User: The target is dihydrofolate reductase from Mycoplasmatota: MVISILAMGKNNLIGKGDDLPWYVKEDFDFYRQETKNHDILVGKNTFFTLPESLQKWSKIFIITDDKSFKYEKENVKTINDFSSLIKEYKDHPTKHLYVSGGYTLYKSIVNDCDELIISFIKGEHSGDVFLNELKWDKFTEVSSEDKGKFIVKKYKKIK

The starting design is a 63-residue minibinder: SEKVQKLFREVRRLVLKKLKEGKVLTQEQIDAATEFLGSRQYDLPEEVVKKKHEKVMKILRKN

Structure prediction before any mutation:
Amino acid sequence: MVISILAMGKNNLIGKGDDLPWYVKEDFDFYRQETKNHDILVGKNTFFTLPESLQKWSKIFIITDDKSFKYEKENVKTINDFSSLIKEYKDHPTKHLYVSGGYTLYKSIVNDCDELIISFIKGEHSGDVFLNELKWDKFTEVSSEDKGKFIVKKYKKIK
Amino acid sequence: SEKVQKLFREVRRLVLKKLKEGKVLTQEQIDAATEFLGSRQYDLPEEVVKKKHEKVMKILRKN
């Protein structure tokens, strides 16, 4: 499956400049657990926000059109087109592809994902990056769990 | 702490500035940056973060 995973504040808030509007360690722990033994698609800038330990258990695909960005390790690849990758993971027998942001990547693909996993961060936060392109009416909520500092909701795409 | 968060912001902003300017980051620079920024999750003591910050900044400034 292809799954978008993200944290969100009120009014579809996902970022503050090049930063997150919040620091919630427990959401990083949730992200690691959720993506463990699965694979990750992420933009170049957001890659530098991910826990480095993910490379031990997951393949990480860095999507960028910056030809000067060259980074490759055993479990990390740089790619310039994700369409063949999405096709591979849609029907993958054992692995999911976790679309992990940033805004430009979510804008391109969030509405075409099979599932969404959204951590709704509690409280008032300020920022300037909003994912208003998410079409909520294309998805149905299938679970909700209060984790104290945030609420995790899982959504399936309406077929 | 605010001092620790400032050190993480400084490194990330420098990396993103270099990428925005089209500069080529070496594999050593990317490795050092991701290791330092990923260490945020461990809530390391300020003194440890300061030492790691100095090391990563030297590596990032090589170009």

How does it sit on the enzyme?

Expert: All structures and binding outcomes here are computer predictions, not measurements. Binder helices 1 and 2 surround the target's F48 with V15, L19, I30, A33, T34 and L37. Polar contacts border this hydrophobic patch: binder R12 forms a salt bridge with target D19, binder D31 engages target Y71 and K73, and binder Q41 hydrogen-bonds to target R32.

User: What does V15E/D31S do to the binder?

Expert: It is predicted to bind far worse, and cannot be placed reliably on the target. V15E puts a charge where valine lies against target F48, while D31S removes the carboxylate that holds target Y71 and K73. Either could be responsible.

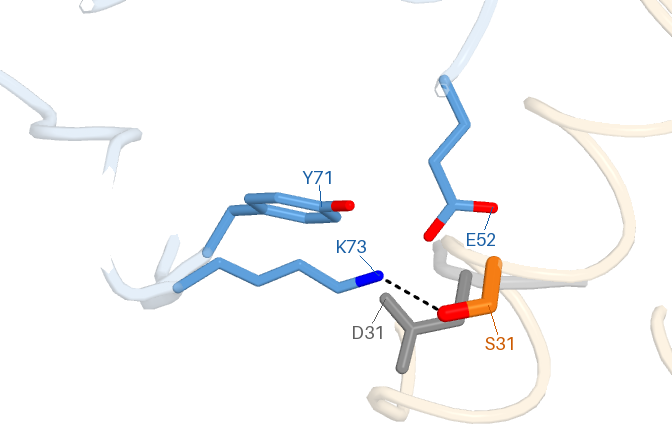
D31S near target E52, Y71 and K73, with the old side chain gray, the new one orange and target residues blue. Here and below, any dashes link polar atoms that lie close in one sampled model; the description keeps to bonds found in a majority of the models.

User: And E35K/Q41E, on helix 2?

Expert: The modelled interface improves, making this the best design so far. Binder E41 forms a salt bridge with target R32, rests against F28 and P51, and hydrogen-bonds to S53 and the backbone of E52 and S53. These gains probably outweigh the nearby negative charge of E52. Binder D43 also pairs with target K25. Position 35 only grazes target E52 either way, so the contacts point to Q41E, though the trial does not isolate it.

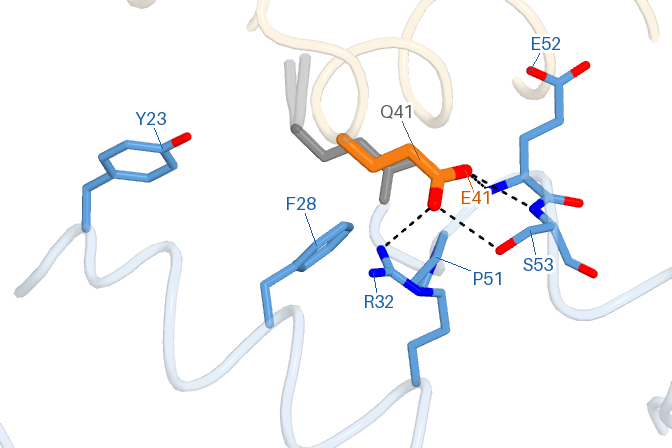
Q41E among target F28, R32, P51, E52 and S53.

User: Building on that, what about L19V in helix 1?

Expert: Predicted affinity is lower, so leucine stays. It touches target K44 and F69, whereas the shorter valine reaches only K44, suggesting that length matters here. Binder E41 also loses contact with target F28.

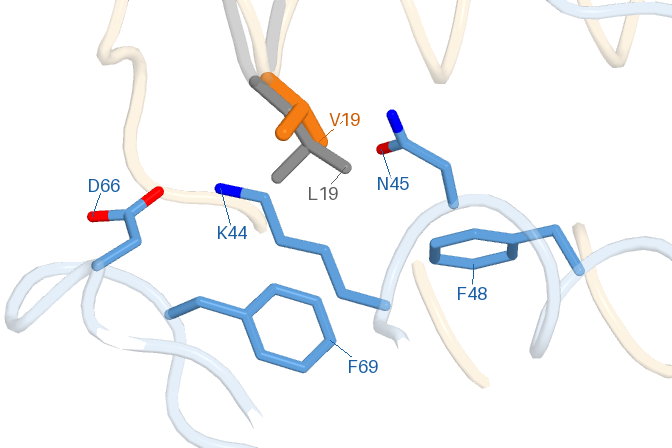
L19V beside target K44, F48 and F69.

User: How does L37F/Y42N in helix 2 fare?

Expert: It is expected to hurt, and is dropped. Binder F37 still meets target F48, but N42 lacks tyrosine's faint contact with target E52. Binder R40 and E41 lose their packing against target Y23 and F28, respectively, so either mutation may unsettle this end of the helix.

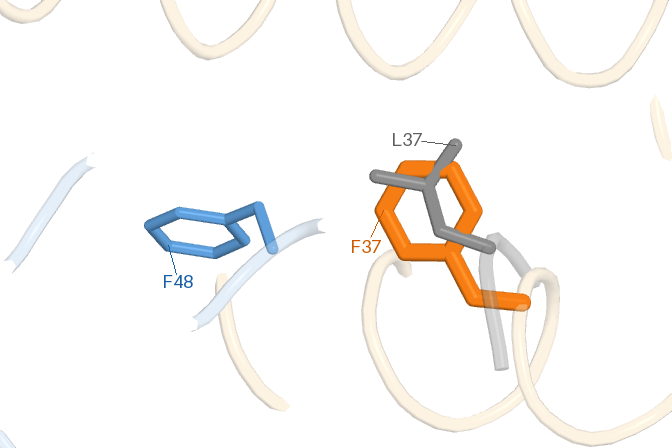
L37F beside target F48.

User: What happens with L16T in helix 1?

Expert: Predicted binding is essentially unchanged, and the design keeps leucine. Threonine retains the contact with target D18 but gives up N45, apparently at little net cost.

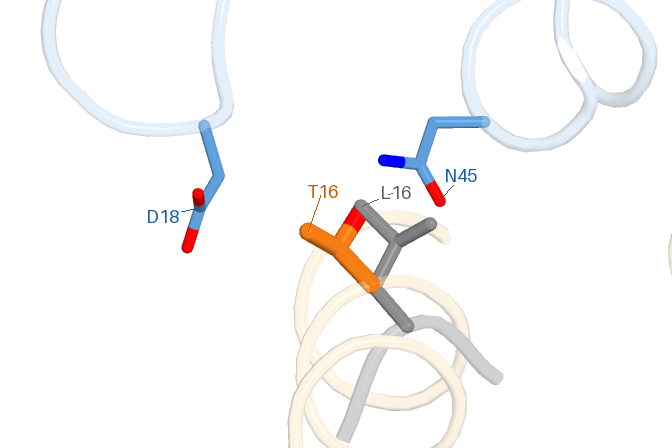
L16T with target D18 and N45.

User: And R13I/K20M, on the same helix?

Expert: The modelled interface deteriorates sharply, leaving no trustworthy binding arrangement. In the best design so far, binder R13 and K20 form salt bridges with target D19 and D18, respectively. Hydrophobic replacements cannot complement that acidic loop, a likely reason for the decline.

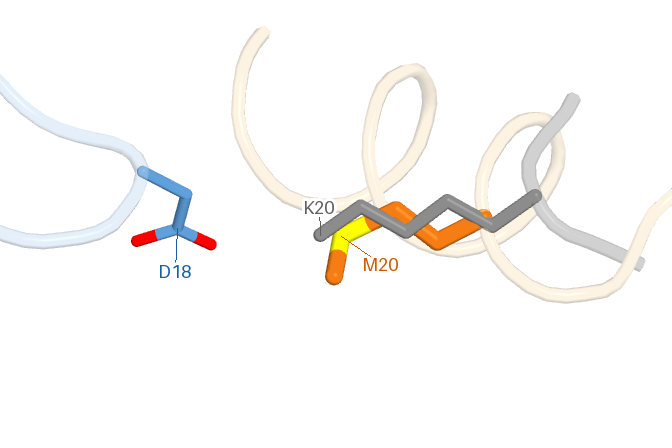
K20M next to target D18.

User: What about E41S/Y42F in helix 2?

Expert: This pair is predicted to diminish binding and is set aside. Serine keeps the contact with target F28 but loses the R32 salt bridge, the P51 packing and the hydrogen bonds to E52 and S53. Binder F42 merely brushes target R32, and binder D43 parts from target K25. Serine seems to lack the reach and charge this site favors.

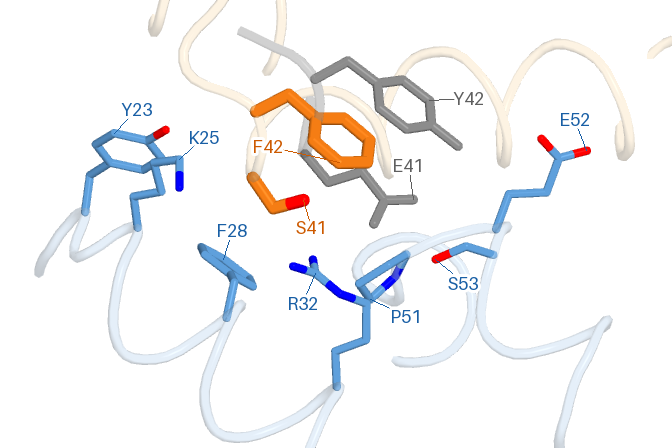
E41S/Y42F with target F28, R32, P51, E52 and S53.

User: What comes of R12Y/Q27H?

Expert: Predicted affinity is higher, and both mutations carry forward. On helix 1, Y12 trades arginine's salt bridge and hydrogen bond for broad packing against target D18, D19, L20 and T49. On helix 2, H27 preserves glutamine's contacts with target Y71 and the E72 backbone. Binder R40 now lies against target L20 and F28 and hydrogen-bonds to the T49 backbone, although binder D43 loses its salt bridge. The added packing plausibly outweighs the lost charge pairs.

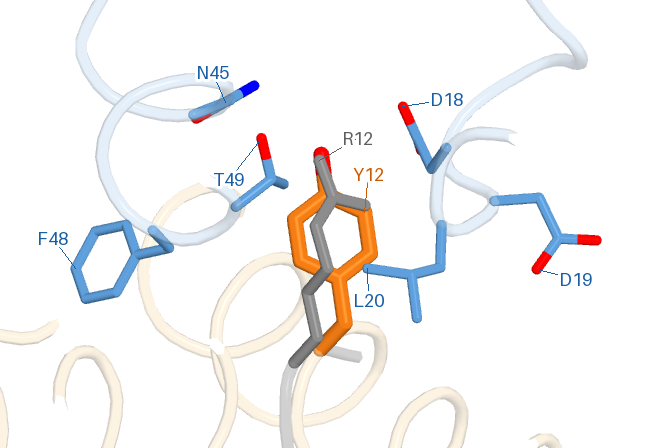
R12Y among target D18, D19, L20 and T49.

User: How about L19H/K62E?

Expert: It is predicted to bind worse, so neither is kept. Binder residue 19 touches target K44 before and after, and residue 62, on helix 3, has no lasting target contact in either form. The contacts do not explain this result.

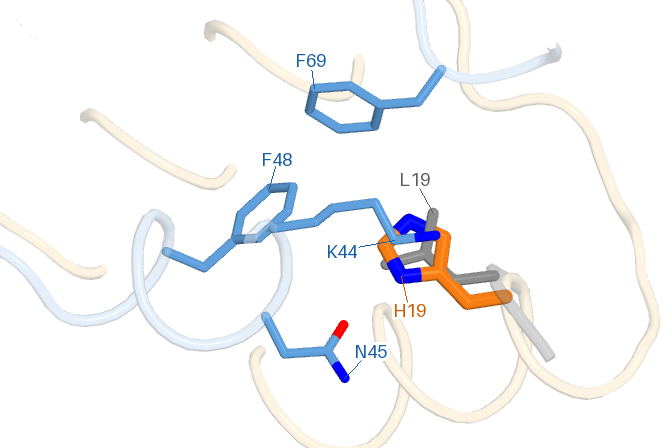
L19H near target K44, F48 and F69.

User: What does T34A in helix 2 do?

Expert: It is expected to help, and joins the best design so far. Like threonine, alanine sits against target F47 and F48. A small, helix-favoring residue may fit these rings more comfortably. Elsewhere, binder V24 gains contact with target S68, although binder K20 loses its salt bridge and binder K35 nears the similarly charged target K73.

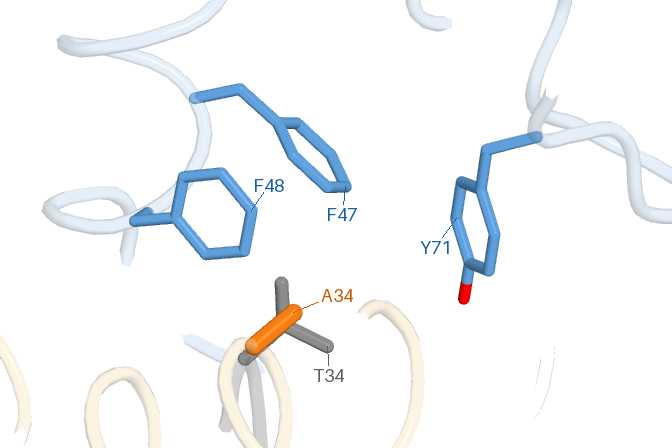
T34A beside target F47, F48 and Y71.

User: And L16I/Y42F?

Expert: Together they are predicted to boost binding, and both are kept. Binder I16 retains leucine's contacts with target D18 and N45, and F42 lies against target E52 just as tyrosine does by this stage. The salt bridge from binder K20 to target D18 returns, which may contribute. Neither mutation can be credited alone.

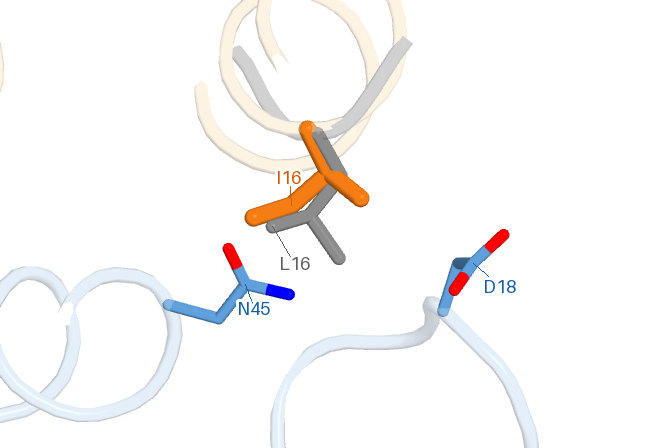
L16I with target D18 and N45.

User: What about Y12M?

Expert: Predicted affinity is far lower, and the binder's placement becomes uncertain. Tyrosine spans target D18, D19, L20, F48 and T49. A flexible methionine probably cannot replace that broad, rigid ring, so Y12 stays.

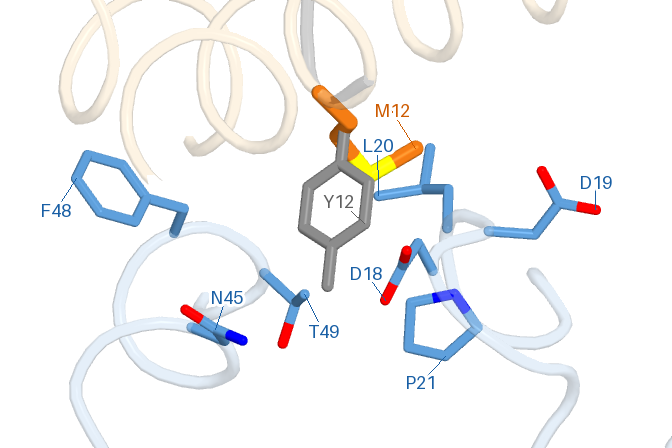
Y12M laid onto the earlier design's pose, near target D18, D19, L20, F48 and T49.

User: How does D31N/R40A in helix 2 turn out?

Expert: The modelled interface deteriorates greatly, with no dependable pose. Asparagine lacks the charge that pairs binder D31 with target K73. Alanine removes the long side chain that reaches target L20, F28 and the T49 backbone. This trial cannot separate the two effects.

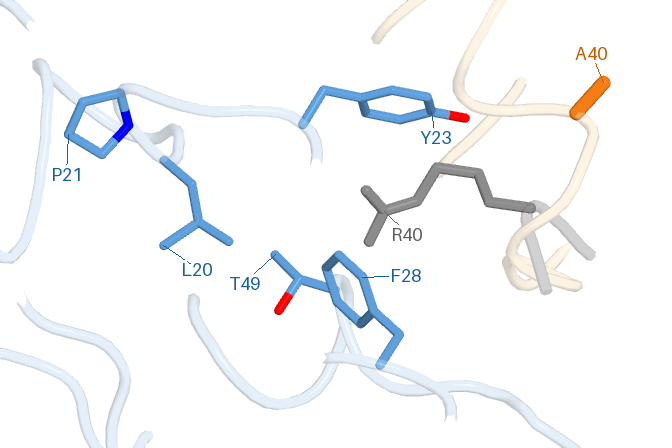
R40A with target L20, Y23, F28 and T49.

User: And R40K by itself?

Expert: It is predicted to bind far worse, again without a reliable placement. Lysine keeps the positive charge, so charge alone appears insufficient. Arginine's flat guanidinium group may be what lets it pack against target L20 and F28 while hydrogen-bonding to the T49 backbone.

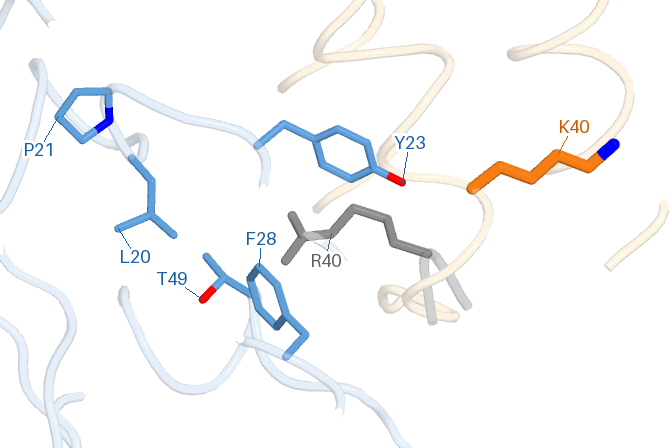
R40K with target L20, Y23, F28 and T49.

User: What is the effect of R13Q/A33V?

Expert: It is expected to hurt badly, and no clear binding mode emerges. Glutamine cannot keep binder R13's salt bridge with target D19. On helix 2, valine adds a branched side chain where alanine meets target F48, possibly crowding it. Either or both could matter.

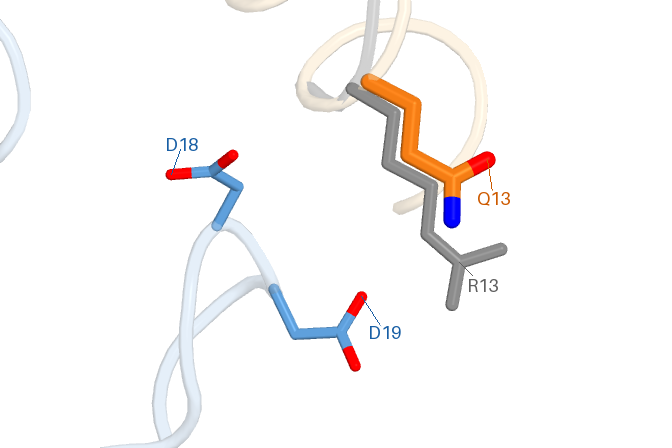
R13Q laid onto the earlier design's pose, near target D18 and D19.

User: What about F8M/I30F?

Expert: This pair is predicted to diminish binding severely, leaving the new contacts unknown. Binder F8, on helix 1, only skims target L20, whereas I30, on helix 2, nestles among target F48, F69 and Y71. Overfilling that aromatic pocket seems the likelier cause, though F8M may contribute.

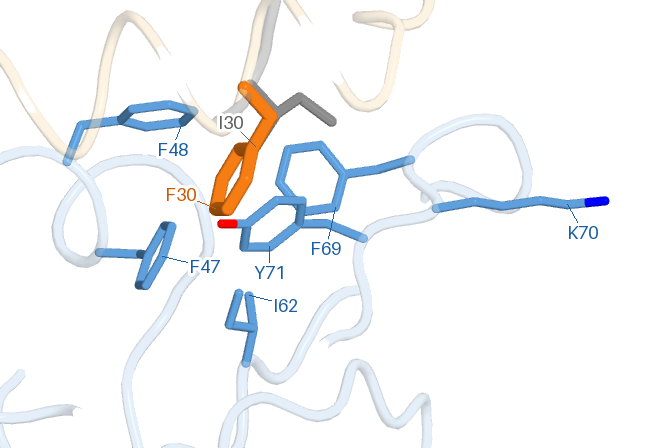
I30F laid onto the earlier design's pose, among target F48, F69 and Y71.

User: And L37Y/D43E?

Expert: Predicted affinity is much lower, with no convincing pose. Tyrosine brings bulk and a hydroxyl to where binder L37 meets target F48. In the loop after helix 2, D43 by now hydrogen-bonds to target Y23 and forms a salt bridge with K25, and the longer glutamate might misalign both.

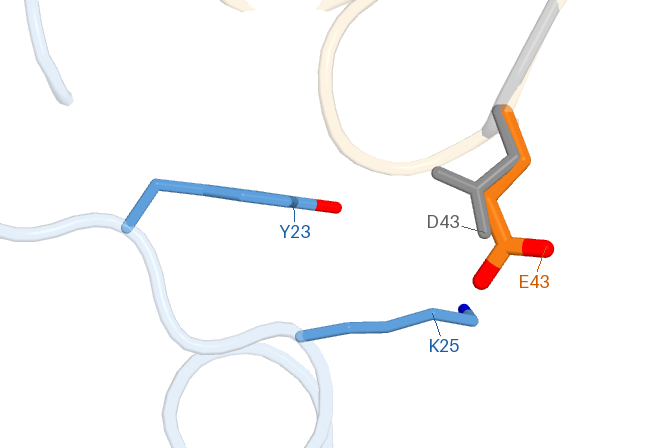
D43E laid onto the earlier design's pose, beside target Y23 and K25.

User: Which design is best overall?

Expert: The one carrying R12Y/L16I/Q27H/T34A/E35K/Q41E/Y42F. It is predicted to bind far better than the start, with a confidently modelled interface.

Its sequence is: SEKVQKLFREVYRLVIKKLKEGKVLTHEQIDAAAKFLGSREFDLPEEVVKKKHEKVMKILRKN

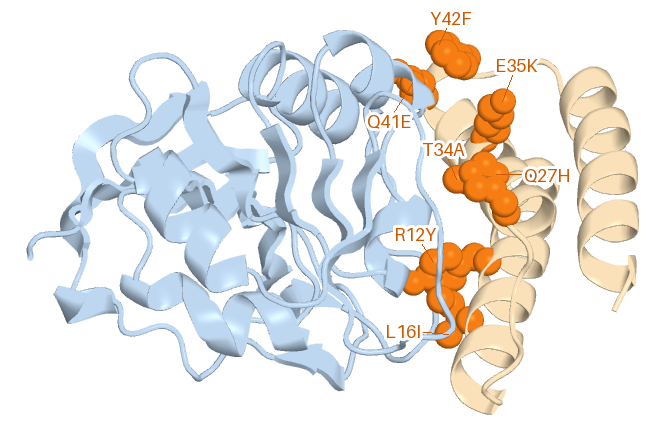
The final complex, with the target pale blue, the binder pale orange and side chains that differ from the start as orange spheres.

User: What does this target want from a binder?

Expert: The predictions favor compact aliphatic side chains around target F48 and its aromatic neighbors: binder V15, I30, A33, A34 and L37, with leucine preferred to valine at 19. Along the target's D18 to L20 loop, they favor tyrosine at binder position 12 and isoleucine at 16, alongside the positive R13 and K20.

On helix 2 and the following loop, the favored polar contacts come from binder D31 facing target Y71 and K73, binder R40 reaching the target's T49 backbone, binder E41 linking target R32 and S53, and binder D43 meeting target Y23 and K25.

The clearest things to avoid are methionine at 12 and lysine at 40, each very costly to predicted binding on its own. Adding bulk or charge around target F48 and removing the surrounding salt bridges also look unfavorable, though that evidence comes from paired mutations.